# Side-chain changes in a minibinder against MjaVIP

A phenylalanine near the N-terminus marked the binding site on MjaVIP, a putative type II restriction enzyme from Methanocaldococcus jannaschii. Its ring belonged to a hydrophobic, helical surface bordered by charged residues.

Target sequence: MLHFGGFIMEINHISKILEKEREEYIRNKVEEYLKQGFSKDDAVNKANQSWRTYIGHRIQDVIYNLLKKFLKDSGLKVTTDKALNNRNLPEELDKVKRLIAINYGEYLFLPDADVIVYKVENNDIKIIAIISVKNSFRERRFETTYWKLKLKESPVTSHIKVFLATPDKDNEISYKCPNGKPKKMRIILEYELDGIYFLKEDFEETEKAKHFGKIVEDIIEISKKL

Starting 83-residue binder: SEEEKKIEELLLKALKLLFEALELAEKGDYEEAIKKLEEAVKLLEEALKIAKELGNEELIKKVEEMLKDVKELIEEIKEKLEE

Structure prediction before any mutation:
């Protein structure tokens, strides 16, 4: 059984480790697209788009597998929005999906919940937390806060913790303004969300802004109070 | 220092192998997962040797704990392979 000591704090470096794959990935994809008949410029653009999708999924998969492994002995289960979008869901996952979905009349939407942590007690499912994984904040920068607000509107979902996990590659929320104050986006995200967990070392820790390695301990503590 | 950079490189490679092994085990590819973890053990043993040469007690304890964790995971996966 893995403990929290040796590897847990090293996960803060996962984005850095995975980023080393970029050059080879891009080169291979450009070659692949050129063979399909795309121009050099189009092949490069497609390769860069492919990398952004790939790295996002890789980070999500790593987080999923680590949380699943580390939370198992605490009686906590982990799933993903990808798994919840499968057509033929087991009863347990179908119930998880219904418990986090937001109803807009005849349409049902899942919040931006890349990874979902829950527990099962007496055939009842309790959602503990959802974790949104974002590499950058250029688009949909406040989508996660929107879903937190929507979840708060119902007594069934108001207890769900909403976390953001991010390498913050462009330093959009980890770095301060020149005057030493936090950037506006950092202030808003930290205020509205239940926590921000950084996949990097270079940021100021607060009660809600922590190294990603702390997320397992925090989730376990929250689950004991529910 | 050059030695400390080497240790950091070894630890990061071992961490990458751990992630790959966990992903493989999730897919049921237990033999490949074990192979990845055995490679990680070799890297961590090399890092431990360098850490001992440096006399860095904090780093020695960290790497020893990482080795214990990886070896325990190997045994867990071997049990699943035998099911």
């Amino acid at each position: 059984m893995l403990h929290f000591g040796g590897f847990i704090m090293e996960i803060n470096h996962i984005s850095k480790i995975l980023e080393k794959e970029r050059e080879e990935y891009i080169r291979n994809k450009v070659e692949e697209y050129l063979k399909q008949g795309f121009s050099k410029d189009d092949a490069v653009n497609k390769a860069n788009q492919s990398w952004r999708t790939y790295i996002g999924h890789r980070i999500q998969d790593v987080i999923y597998n680590l949380l699943k492994k580390f939370l198992k002995d605490s009686g906590l289960k982990v799933t993903t929005d990808k798994a919840l979008n499968n057509r033929n869901l087991p009863e347990e996952l179908d119930k998880v999906k219904r418990l986090i979905a937001i109803n807009y009349g005849e349409y049902l939407f899942l919040p931006d919940a890349d990874v979902i942590v829950y527990k099962v007690e007496n055939n009842d499912i309790k959602i503990i937390a959802i974790i949104s994984v974002k590499n950058s904040f250029r688009e949909r920068r406040f989508e996660t806060t929107y879903w937190k607000l929507k979840l708060k509107e119902s007594p069934v979902t108001s207890h769900i913790k909403v976390f953001l996990a991010t390498p913050d590659k462009d330093n959009e929320i980890s770095y301060k303004c020149p005057n030493g104050k936090p950037k506006k986006m950092r202030i808003i995200l930290e205020y509205e969300l239940d926590g921000i967990y950084f996949l990097k070392e270079d940021f100021e820790e607060t009660e809600k802004a922590k190294h990603f390695g702390k997320i397992v301990e925090d989730i376990i503590e929250i689950s004991k109070k529910l | 220092s050059e030695e400390e950079k080497k240790i950091e490189e070894l630890l990061l490679k071992a961490l990458k192998l751990l992630f790959e092994a966990l992903e493989l085990a999730e897919k049921g590819d237990y033999e490949e997962a074990i192979k990845k973890l055995e490679e990680a053990v070799k890297l961590l043993e090399e890092a431990l040797k360098i850490a001992k040469e440096l006399g860095n007690e904090e780093l020695i304890k960290k790497v020893e704990e990482m080795l214990k964790d990886v070896k325990e995971l190997i045994e867990e996966i071997k049990e699943k392979l035998e099911e």

Structures and outcomes alike came from computation, so each binding effect is a plausible estimate rather than a measurement.

Binder helices 1 and 3 formed the starting interface. Their Leu15, Leu18, Met66 and Val70 surrounded target Phe7, while binder Phe19 lay against target Ile11, Ile14, Val62 and Leu66. Each trial modified the baseline, the best design up to that point.

(1) With L15I, the predicted association with the target deteriorated. Binder Leu15, in helix 1, had touched target Phe7, Glu10 and Ile17. Isoleucine branches closer to the backbone and may have fitted these surroundings less well, but the variant had no reliable pose to confirm this.

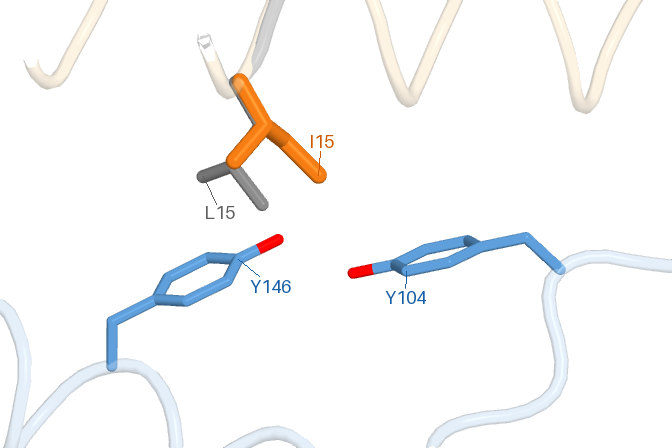
L15I, with the old binder overlaid on the new pose, the old side chain gray, the new one orange, and target Tyr104 and Tyr146 blue. Only one of the repeated predictions is pictured each time, with dashes for its possible hydrogen bonds; the text follows the consensus of the predictions, so the two can differ.

(2) Relative to the baseline, L18M/F19W made the design a poorer predicted binder. Both original helix 1 residues had rested on the target's hydrophobic patch. The flexible methionine and larger indole could not be placed with confidence, and neither could be blamed individually.

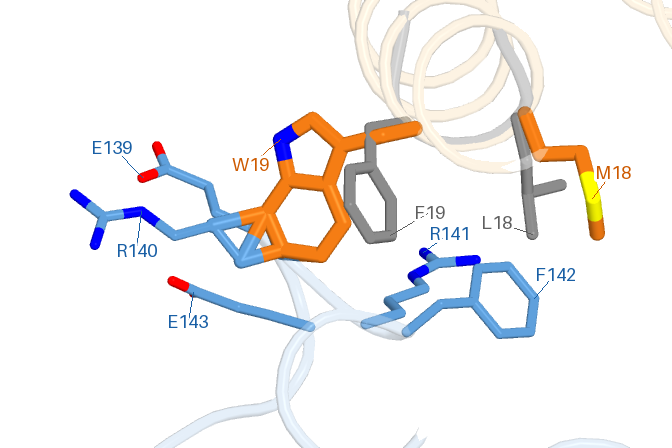
L18M/F19W, with the old binder overlaid on the new pose and target residues Glu139 to Glu143.

(3) In simulations of the complex, the K62Y variant was predicted to bind about as favorably as the baseline and was not kept. Tyrosine could not reproduce the salt bridge from binder Lys62, in helix 3, to target Glu10. The uncertain pose did not reveal whether anything compensated.

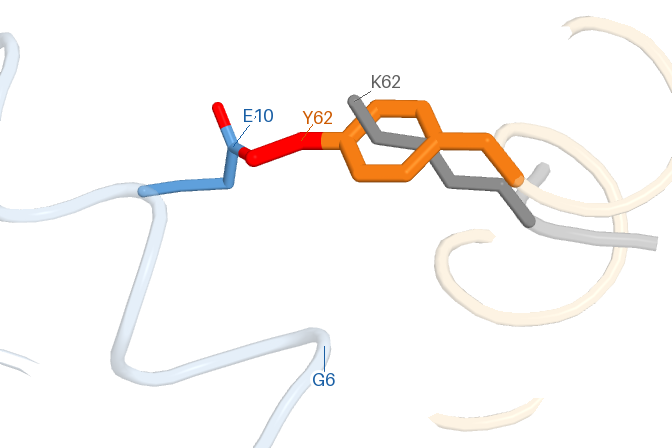
K62Y with target Gly6 and Glu10.

(4) The computed binding call for E23Q/M66L was essentially no difference, and the baseline stood. Binder Glu23 had paired with target Arg58 but lay near the like-charged Asp61, so neutralizing it may have removed both an attraction and a repulsion. Binder Met66 had covered target Gly6 and Phe7; the new contacts were unresolved.

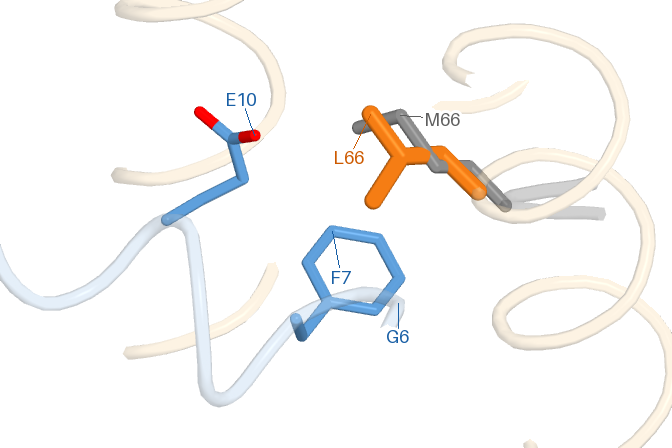
M66L with target Gly6, Phe7 and Glu10.

(5) For L15I/M66L/V70L, the computed binding was weaker. All three changes reshaped side chains around target Phe7, and no dependable pose emerged. Preserving hydrophobic character alone was apparently insufficient.

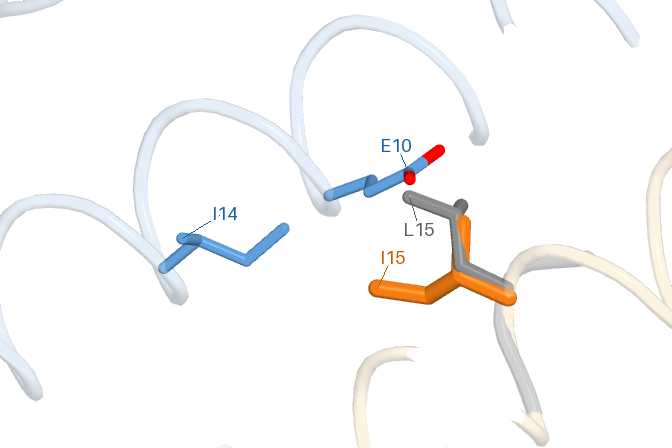
L15I, with the old binder overlaid on the new pose and target Glu10 and Ile14.

(6) With L73M, the predicted association improved, and the change was carried forward. Binder Leu73, in helix 3, had only grazed target Lys69, whereas the longer methionine packed against it, plausibly along its aliphatic stem. Binder Leu22 also reached target Lys69, although binder Phe19 lost contact with target Ile11.

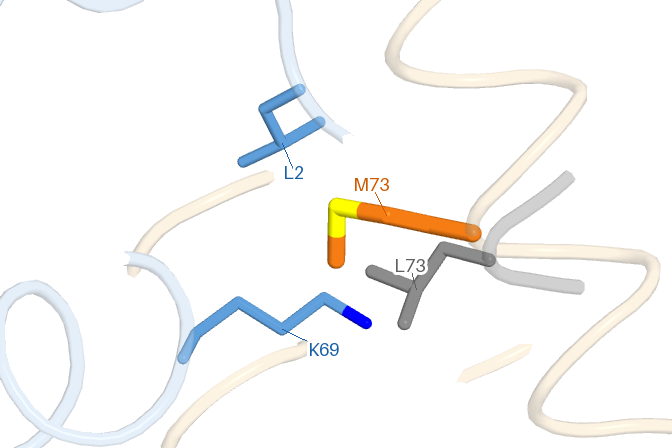
L73M with target Leu2 and Lys69.

(7) Relative to the baseline, L15I/L18M/F19W/K62R/M66L produced a far better predicted binder, and all five changes were kept. Binder Trp19 retained target Ile14, Ile17 and Val62, gave up target Leu66, and added target Phe7 and Ile11, suggesting that the indole filled the patch more fully. Binder Ile15 withdrew from Phe7, but binder Met18 and Leu66 stayed on that ring, joined by Leu22 and Met73. Binder Arg62 preserved the salt bridge to target Glu10 and added a hydrogen bond to His13, while binder Glu23 lost its bridge to target Arg58. Changes that had been unfavorable in trials 1 and 2 were included, so their effects probably depended on their neighbors.

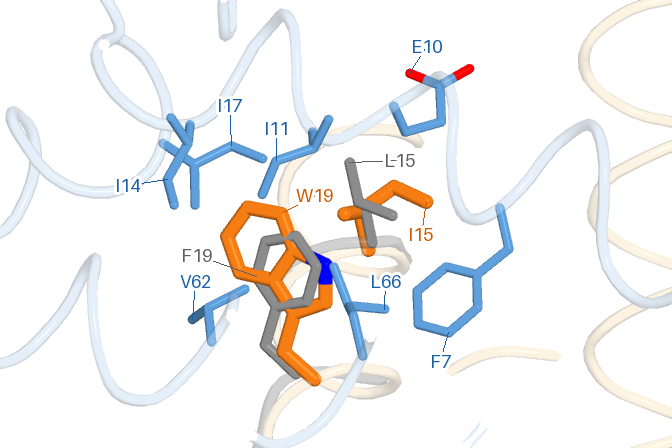
L15I/F19W with target Phe7, Glu10, Ile11, Ile14, Ile17, Val62 and Leu66.

(8) In simulations, the K16Y/W19F variant was predicted to bind far less favorably than the baseline. Binder Lys16 had lain against target Ile17 and formed a salt bridge with Glu21. Losing that charge while shrinking the central ring may have undermined helix 1, though the resulting pose was unreliable.

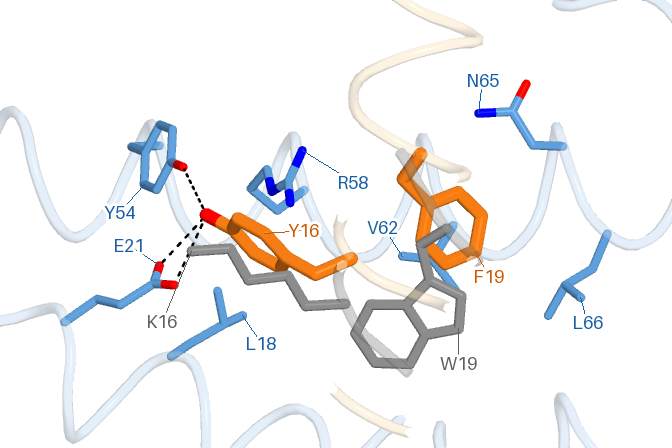
K16Y/W19F with target residues including Glu21, Arg58, Val62 and Leu66.

(9) The computed binding call for E23M was a large loss. Binder Glu23 had shown only an unfavorable proximity to target Asp61, and the variant could not be placed, so contacts did not explain the result. A nonpolar side chain may have been ill suited to this charged edge.

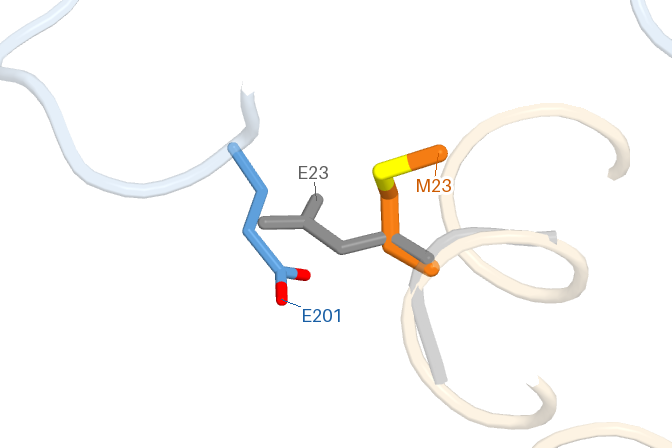
E23M, with the old binder overlaid on the new pose and target Glu201.

(10) For W19F/A25M/E65Q, the computed binding was weaker. Binder Phe19 exchanged target Ile17 for target Leu66, and the binder's own Leu66 left target Phe7. Binder Met25 made no lasting contact. New peripheral contacts, including binder Gln65 with target Gly5 and binder Glu72 with target His3, apparently did not offset the altered core.

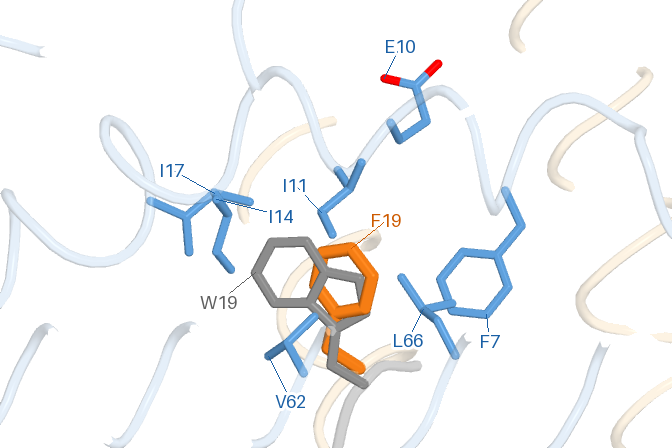
W19F with target residues including Phe7, Ile17 and Leu66.

(11) With W19F/E58R/E65Q, the predicted association deteriorated. Binder Arg58 had no steady partner, and Gln65 only brushed target Gly6. Binder Phe19 again missed target Ile17, while binder Leu22 and Leu66 both lost target Phe7. The smaller ring was the likeliest cause, although it was not tested alone.

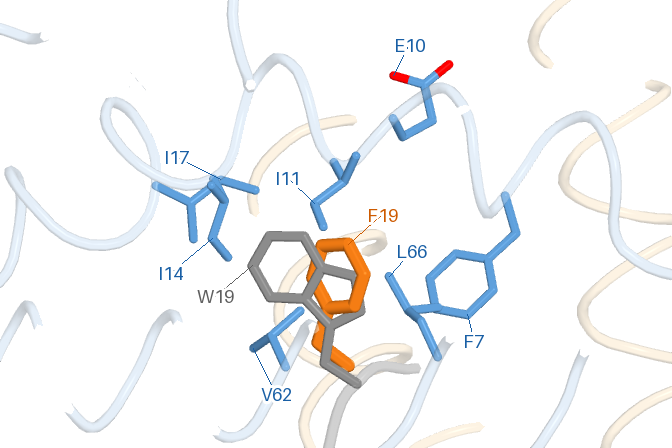
W19F with target residues including Phe7, Ile11, Ile14 and Ile17.

(12) Relative to the baseline, I15H/W19L/M73D/E76Q made a far poorer predicted binder. The changes put polar groups where binder Ile15 had met target Ile17 and binder Met73 had met target Phe4 and Phe7. They also removed the indole and the charge that paired binder Glu76 with target Lys69. Any of these could have contributed, and no trustworthy pose was obtained.

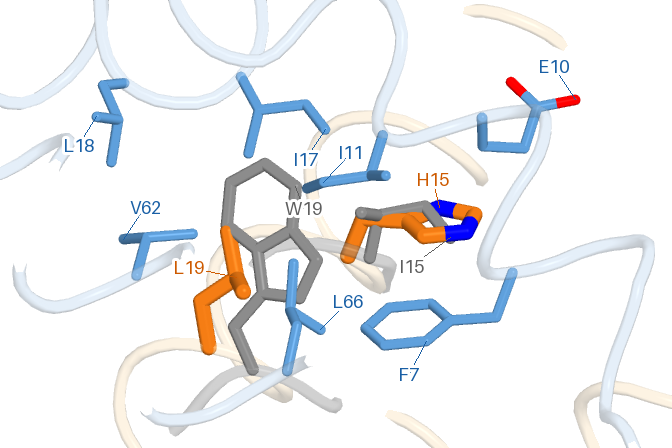
I15H/W19L with target residues including Phe7, Glu10, Ile17 and Val62.

(13) In simulations, the E23S/E26D/E58R/E65Q variant was predicted to bind more favorably and became the baseline. Binder Ser23 replaced the repulsion from target Asp61 with a hydrogen bond. The binder's shorter Asp26 no longer packed against target Lys68, but kept that salt bridge and the hydrogen bond to target Tyr64. Binder Arg58 and Gln65 made little or no contact, leaving the serine a plausible but unisolated source of the gain.

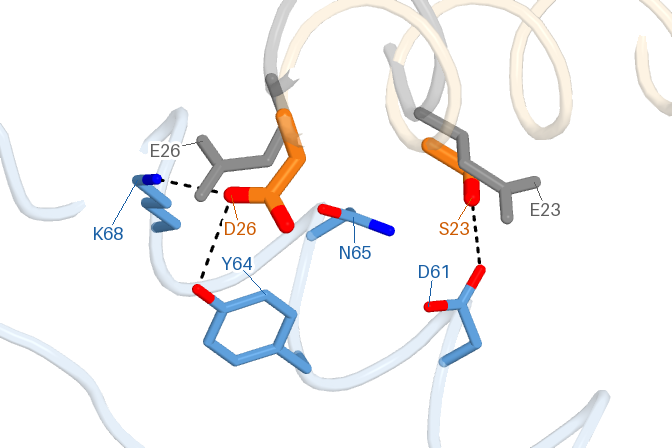
E23S/E26D with target Asp61, Tyr64, Asn65 and Lys68.

(14) The computed binding call for K16R/S23E was a large loss. Despite retaining a positive charge, binder Arg16 lost the salt bridge to target Glu21. Binder Glu23 paired with target Arg58 but forfeited the hydrogen bond to Asp61, and binder Asp26 separated from target Tyr64. These polar contacts appeared to depend on geometry as well as charge.

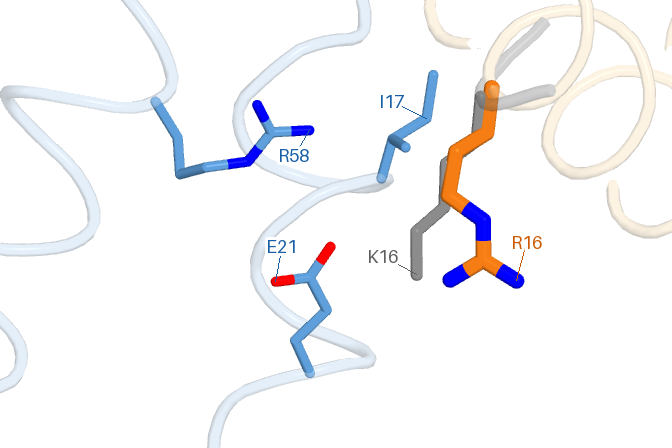
K16R with target Ile17, Glu21 and Arg58.

The best design came from trial 13 and was predicted to bind far better than the starting binder, with a confidently modelled interface. It carried L15I/L18M/F19W/E23S/E26D/E58R/K62R/E65Q/M66L/L73M.

Final sequence: SEEEKKIEELLLKAIKLMWEALSLADKGDYEEAIKKLEEAVKLLEEALKIAKELGNERLIKRVEQLLKDVKEMIEEIKEKLEE

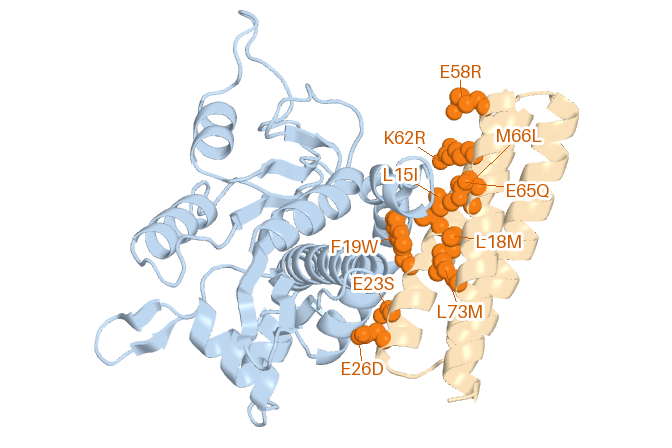
The final complex, with the target pale blue, the binder pale orange and side chains differing from the start as orange spheres.

Overall, the predictions favored a hydrophobic center whose side chains fitted together as a set. Binder Trp19 spanned target Phe7, Ile11, Ile14, Ile17 and Val62, while binder Met18, Leu22, Leu66 and Met73 enclosed Phe7. Binder Met73 also reached target Lys69, and binder Leu12 and Ile15 covered target Ile17.

At the rim, they favored basic binder residues Lys16 and Arg62 opposite target Glu21 and Glu10, and a small hydrogen-bonding Ser23 beside target Asp61. Acids at binder positions 8, 26 and 76 met target Lys16, Lys68, and the Lys69 and Lys72 pair, respectively. The predictions disfavored methionine at binder position 23, as well as combinations that shrank Trp19, replaced the binder's Lys16 or put polar groups into the hydrophobic center.